A patch of leucine, proline and methionine bordered by lysine and arginine poses a mixed chemical problem: a binder has to cover nonpolar surface while accommodating long, flexible, positively charged side chains. That was the site here, on a bacterial TipAS antibiotic-recognition domain-containing protein, and the binder was a helical minibinder of 79 residues.

Target sequence: MPMAKRRRQPRRPREKSPTVSYTDPQGNVLELRERLSAATIAKIGEPPASHAASLEDAWARREEALFERLAVSWEISGLPLDDQKMLLGRYRMAAPDERAWVRRTIAEHLERHIPELT

Starting binder: SKEMKEYLEELFRDLLRHVAKIKGLSEEKFEEAYKIILEALDEFFAEHGEELEDEEFESRKAFDKLAPAYREALRRLAQ

This is the structural model for those sequences.
């Protein structure tokens, strides 16, 4: 009898990837992945596949990509978000001061934990 | 265009549904809040829909214009 096709067993739950939490002046909490995989770092570090309409547009797209890959949860006014589509949508709706805080926070996070992207 | 409007409708529905679920709110309250979003979306796309056919459409502008309506929907949902 040939070796039976092995049914894939469910993996044990993995330990959570390490994260770092940051609190803004209003007490909202943003949780970011401490690191990214080497493949993800290489992807974010690539030049755009197509020309951006402007330099400003290219920076905005990079900021969104970083947020999308780093954000794990965001508790705003006591209401946690942890779904990736909702996290990115909420970031896109951020007021200017919220966006500035997130941008600064990600920059500090990269310097400390993912210097390859600085 | 039509694809961007559908994307935004789904996103705002999911965000409001998430809040309503956490707060244990009725479907009726959710629908009242979501109607505020739908009316704002209709108005936005009636005003800017032709411009949004372009790949140069900036989603940031759409989100900036709709953020006040989303905040109002959240306020109504909390009442």
């Amino acid at each position: 009898m040939p070796m039976a096709k092995r049914r894939r067993q469910p993996r044990r739950p993995r330990e959570k990837s390490p994260t770092v939490s940051y609190t803004d002046p209003q007490g909202n909490v943003l949780e970011l992945r401490e690191r990214l995989s080497a493949a993800t770092i290489a992807k974010i570090g690539e030049p755009p596949a197509s020309h951006a309409a402007s330099l400003e547009d290219a920076w905005a797209r990079r900021e969104e990509a970083l947020f999308e890959r780093l954000a794990v949860s965001w508790e705003i006014s006591g209401l946690p978000l942890d779904d990736q589509k909702m996290l990115l949508g909420r970031y896109r709706m951020a007021a200017p001061d919220e966006r500035a805080w997130v941008r600064r926070t990600i920059a500090e996070h990269l310097e400390r934990h993912i210097p390859e992207l600085t | 265009s039509k694809e961007m409007k559908e994307y935004l409708e789904e996103l705002f529905r999911d965000l409001l549904r998430h809040v309503a679920k956490i707060k244990g709110l009725s479907e009726e309250k959710f629908e009242e809040a979501y109607k505020i979003i739908l009316e704002a979306l209709d108005e936005f796309f009636a005003e800017h829909g032709e411009e949004l056919e372009d790949e140069e459409f900036e989603s940031r502008k759409a989100f900036d214009k709709l953020a006040p309506a989303y905040r109002e929907a959240l306020r109504r949902l909390a009442q």

In the starting model, the binder's first helix ran along target residues L79, P80, L81, K85, M86 and G89, and both its first and third helices reached the target's R92 and M93. All structures and effects described here came from computation, and none from experiment. A script chose the swaps, making each variant from the best design so far, which I call the template.

The first variant combined L to P at position 11 with A to L at position 67. Per the model, binding moved downward relative to the starting template. Binder L11 had rested against the target's K85 and G89, while A67 only grazed its M93. The variant could not be placed reliably. Proline lacks the amide hydrogen a helix needs, so I suspect it, though the swaps were not separated.

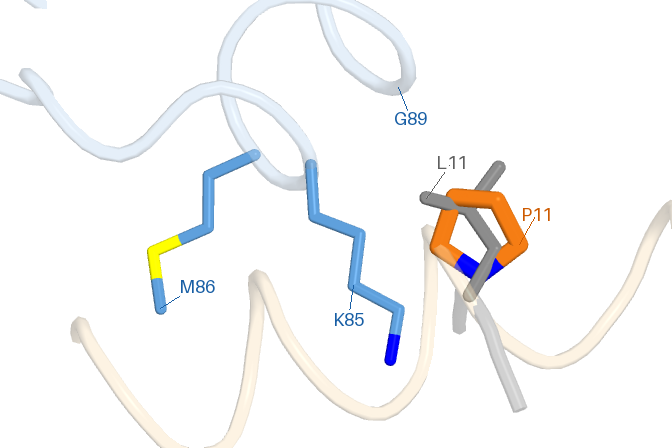
L to P at binder position 11 beside target K85, M86 and G89, with the old side chain gray, the new one orange and target residues blue. In every panel, a dashed line is a polar contact in that particular model; the description keeps to bonds found in a majority of the models.

For the variant with L to K at position 15, predicted affinity declined sharply. The leucine, in the first helix, had lain against the target's M86, and with lysine the model found no convincing arrangement. A charge probably could not make up for the water it would shed on that nonpolar surface.

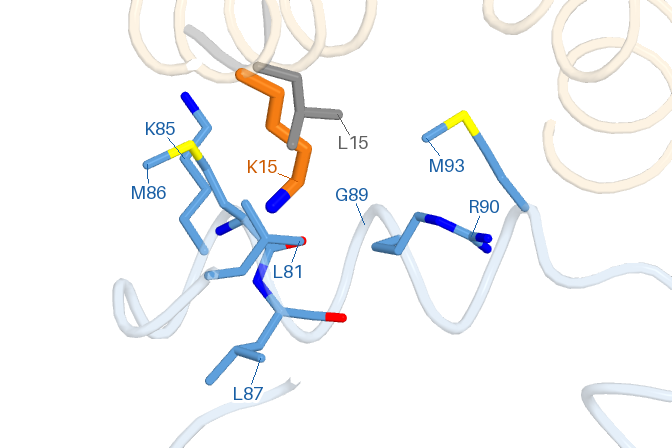
L to K at position 15, laid onto the earlier design's pose, with target residues including L81, M86 and R90.

Y to H at position 7 was judged detrimental to predicted binding. This first-helix tyrosine had leaned on the target's K85 and hydrogen-bonded to its R92. The variant's placement was uncertain, so I can only infer that the shorter histidine could not do both jobs.

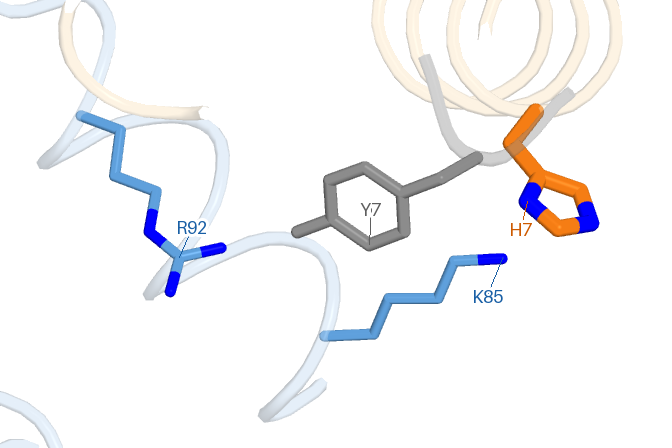
Y to H at position 7, with target K85 and R92.

The takeaway for L to A at position 15, together with K to M at position 23, was that modelled binding deteriorated badly. Binder L15 had covered target M86, whereas K23 had only brushed target L79. No dependable complex emerged. Removing most of the leucine side chain seems the likelier cause, but the methionine may have contributed.

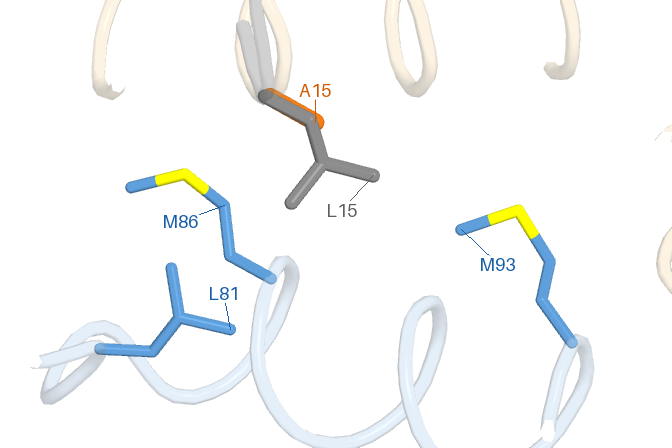
L to A at position 15, laid onto the earlier design's pose, with target L81, M86 and M93.

Next came H to M at position 18, and predicted binding was diminished by it. From the first helix, the histidine had touched the target's L81 and M86 and hydrogen-bonded to the backbone of its P80. Methionine offers nonpolar bulk but cannot donate a hydrogen bond, which may be why the model settled on no clear orientation.

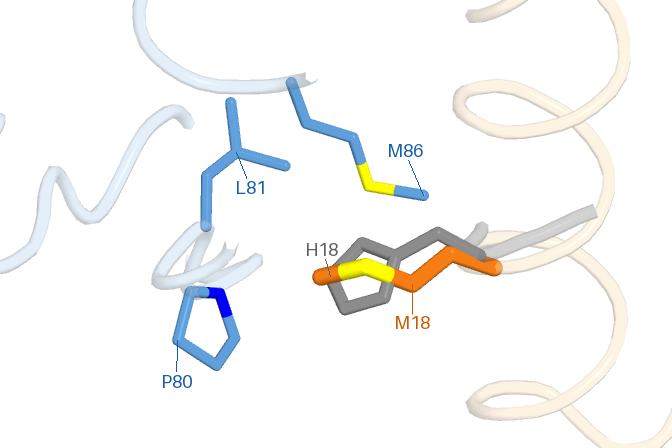
H to M at position 18, with target P80, L81 and M86.

After H to L at position 18 and F to Y at position 63, computed binding moved downward, again without a trustworthy placement. Leucine, like methionine, could not supply the bond to the target's P80 backbone. Binder F63, in the third helix, had sat against target R92 and M93, and tyrosine added a hydroxyl to that ring. Either change could have been responsible.

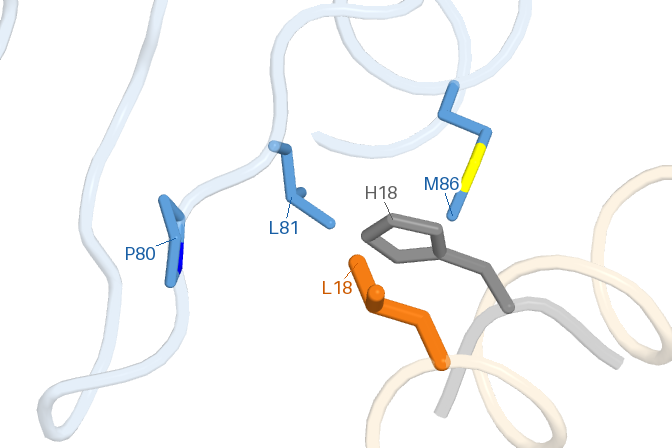
H to L at position 18, with target P80, L81 and M86.

For the variant with R to H at position 71, predicted affinity improved. The third-helix arginine had made no lasting contact, and the histidine just reached the target's M93. Elsewhere, binder R60 left the like-charged company of target R99 and formed a salt bridge with target D57. That better charge pairing may have mattered more than the histidine's own faint contact. This variant became the template.

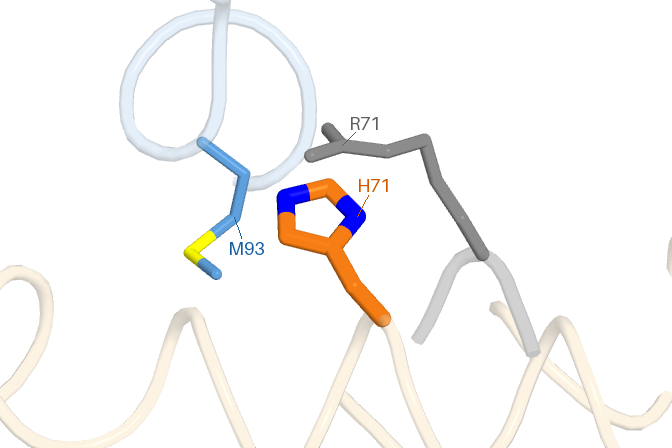
R to H at position 71, with target M93.

On F to M at position 63, the model's verdict was detrimental. Methionine met the same target residues as phenylalanine, R92 and M93, so the partners alone did not explain the loss. A flat, rigid ring may simply have covered them better than a flexible chain.

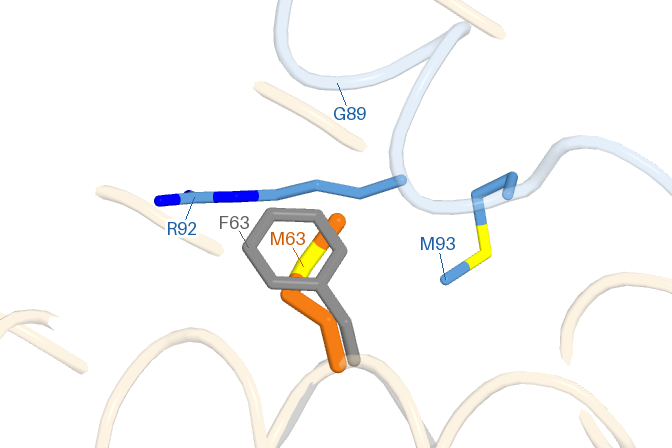
F to M at position 63, with target G89, R92 and M93.

With L to V at position 15 and E to G at position 56, the upshot was that predicted binding deteriorated. Valine still touched target M86, but glycine gave up the salt bridge from the third helix to target R61. The binder also shifted: its D14 left target M86, and its R60 abandoned target D57 and returned toward R99. New hydrogen bonds from binder Y7 and R60 to target R92 evidently did not compensate. I could not assign the loss to either swap alone.

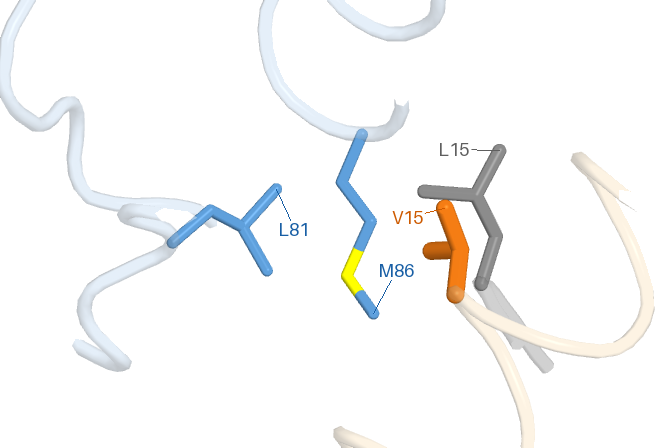
L to V at position 15, with target L81 and M86.

I to H at position 22 was examined together with F to E at position 57, and predicted binding was greatly enhanced. In the template, binder I22 touched only target L79; the histidine lay against both L79 and P80. Binder F57 had skimmed target R61, and the glutamate found no regular partner. Along the first helix, V19 gained contact with target L79 while D14 loosened from target M86. Better coverage of the target's strand is one plausible reason, and trading a possibly exposed ring for an acid near a basic site is another. Both swaps were carried into the new template.

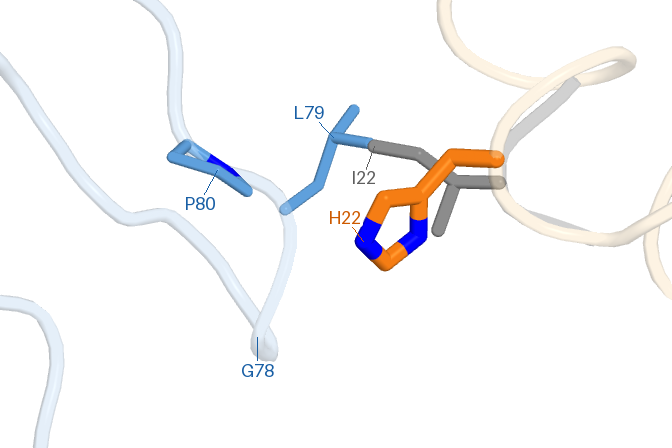
I to H at position 22, with target G78, L79 and P80.

Per the model, L to F at position 16 moved binding steeply downward. Neither residue engaged the target, yet binder A67, over in the third helix, lost its contact with target M93. My inference is that the larger ring disturbed the way the binder's own helices fitted together.

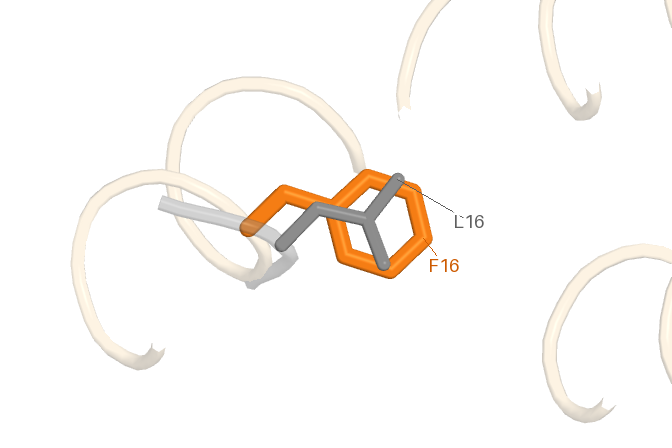
L to F at position 16, with no target residue near enough to be drawn.

For L to E at position 15, computed affinity declined severely. Leucine had nestled against the target's L81 and M86. Glutamate kept M86 and hydrogen-bonded to the backbone of target R90, but let go of L81. Binder H71 also gained a bond to the target's M93 backbone, while F63 lost target G89. The new bonds probably could not repay the cost of putting a carboxylate in nonpolar surroundings.

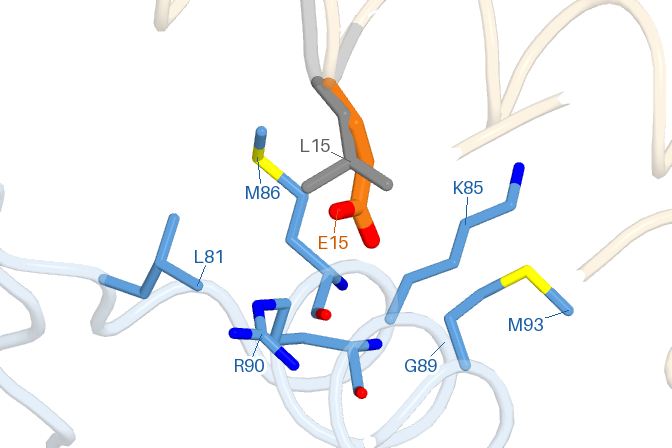
L to E at position 15, with target residues including L81, M86 and R90.

D to A at position 64 was judged inconsequential for predicted binding. Neither side chain at this third-helix position made a persistent contact with the target, which fitted the indifferent result. The template kept its aspartate.

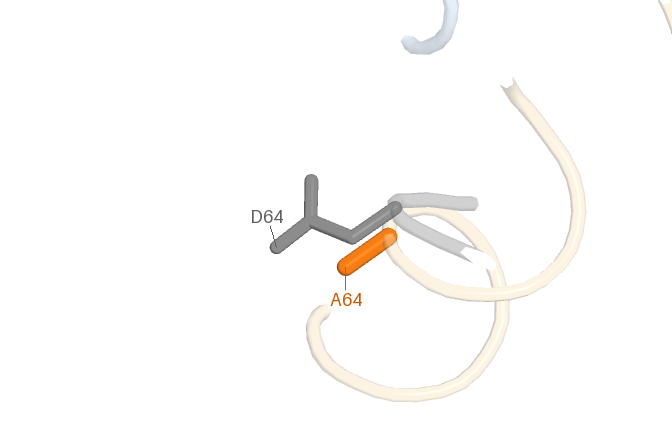
D to A at position 64, with no target residue near enough to be drawn.

The takeaway for D to E at position 14 was that modelled binding deteriorated greatly. Both acids only grazed target M86, but the neighbours a helical turn to either side suffered: binder E10 lost its salt bridge to target K85, and H18 came away from target M86. One extra methylene apparently unsettled this face of the helix, though the contacts did not show how.

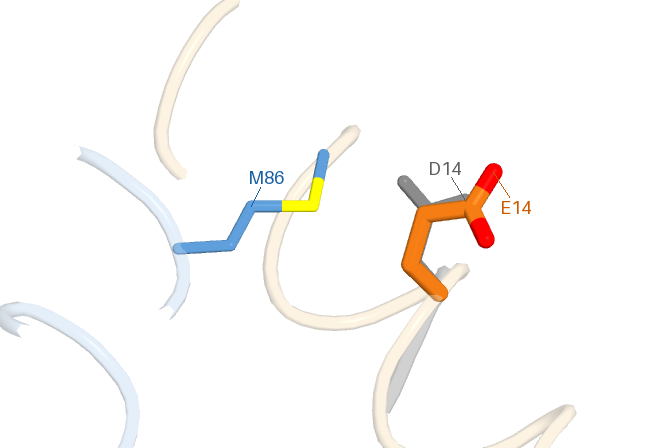
D to E at position 14, the old binder laid onto the new pose, with target M86.

When E to K at position 10 was examined, predicted binding was diminished. The glutamate had paired with target K85, and lysine found no steady partner. Binder Y7 and L11 lost their hold on K85 too, and H18 left target M86. The salt bridge may have held the target's flexible lysine where the neighbouring side chains could lean on it.

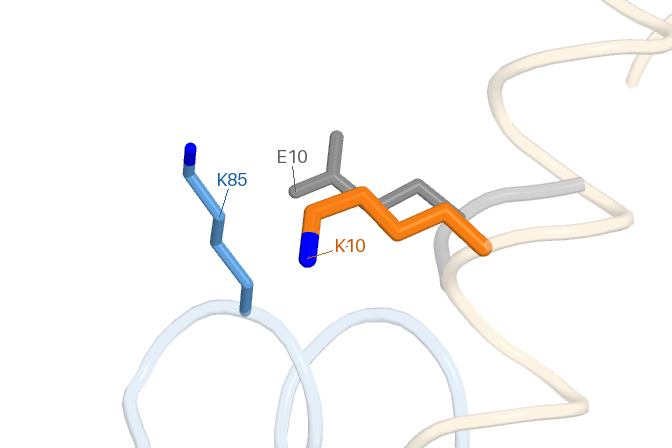
E to K at position 10, with target K85.

After E to R at position 10, computed binding moved far downward from the template. In place of the salt bridge, arginine brought a positive charge close to target K85, and binder L11 lost contact with that residue. Repulsion added to the missing attraction could explain why this variant fared worse than the lysine one.

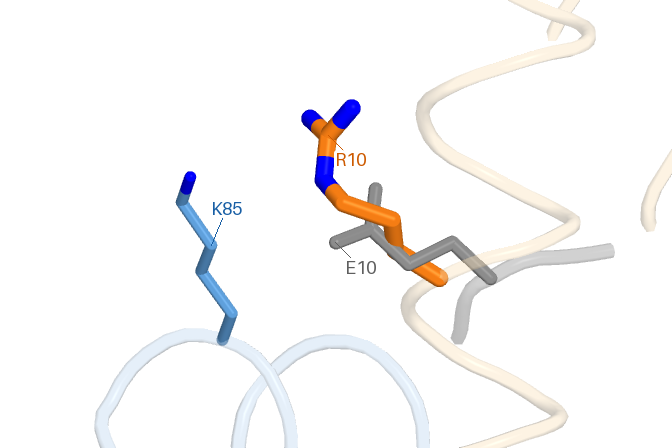
E to R at position 10, with target K85.

For the variant with V to A at position 19, predicted affinity improved. Both residues sat against target L79 and no other contact changed, so the contacts offered no explanation. Alanine favors a helix more than the beta-branched valine does, and it may also have fitted more comfortably against the strand. The swap was kept in the template.

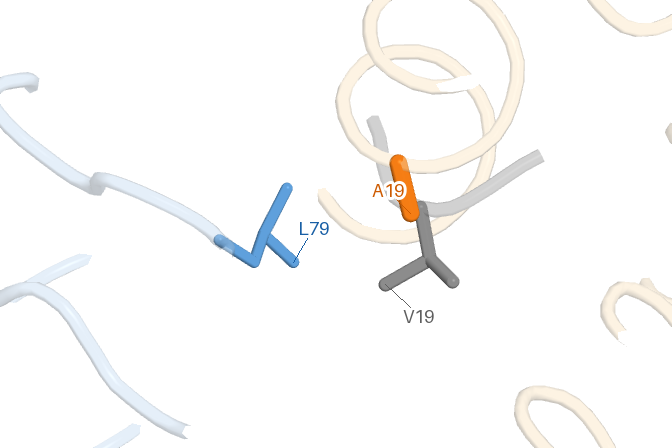
V to A at position 19, with target L79.

On A to K at position 19 with H to F at position 22, the model's verdict was strongly detrimental. Binder A19 had touched target L79, and H22 both L79 and P80; the variant had no credible placement. A long, charged side chain seems ill suited to the alanine's spot, but phenylalanine also changed the size and polarity of the ring at 22, and neither was tested alone.

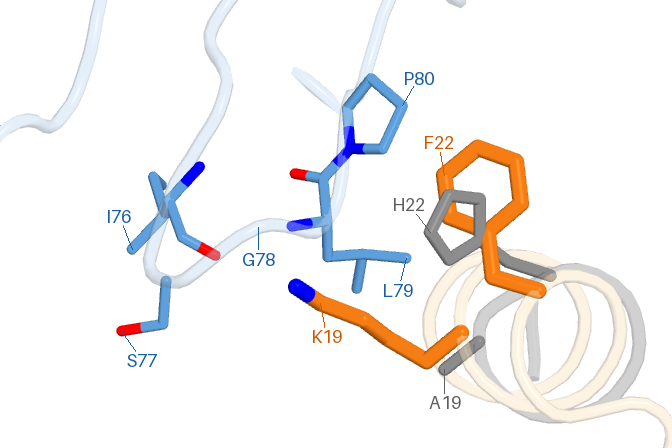
A to K at position 19 and H to F at position 22, laid onto the earlier design's pose, with target I76 through P80.

The best design overall carried R to H at position 71, I to H at position 22, F to E at position 57 and V to A at position 19. It was predicted to bind far better than the start, and its interface was modelled with confidence.

Final binder: SKEMKEYLEELFRDLLRHAAKHKGLSEEKFEEAYKIILEALDEFFAEHGEELEDEEEESRKAFDKLAPAYHEALRRLAQ

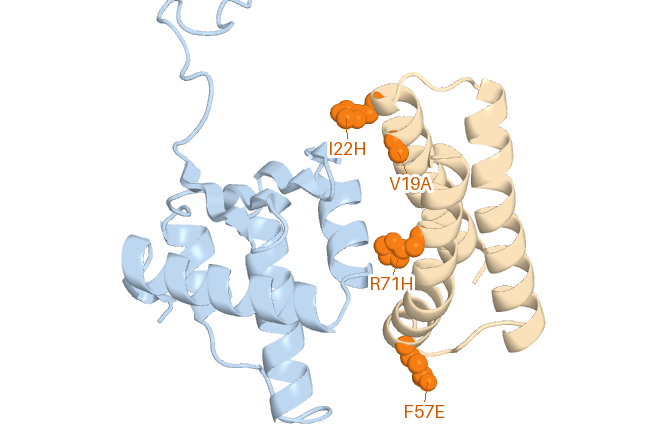
The whole final complex, with the target pale blue, the binder pale orange and the side chains that differ from the start as orange spheres.

Taken together, the predictions favored a first helix matched closely to the surface beneath it. At the centre, that meant leucine at binder position 15 against target L81 and M86, and histidine at 18, combining nonpolar contact with a hydrogen bond to the target's P80 backbone. Around target K85 they favored glutamate at 10, flanked by tyrosine at 7 and leucine at 11. Against the target's L79 and P80, the best arrangement had a small alanine at 19 and histidine at 22, the latter supported only jointly with glutamate at 57.

Around target M93, the favored design gathered binder F12, F63, A67 and Y70, with phenylalanine preferred over methionine at 63 and histidine over arginine at nearby 71, while binder E56 paired with target R61. The predictions argued against a charge of either sign at 15, a positive charge at 10, and extra bulk at 14 or 16, even though those last positions had little or no direct contact. On the weaker evidence of paired swaps, they also discouraged proline at 11, a smaller side chain at 15, lysine at 19 and loss of the acid at 56.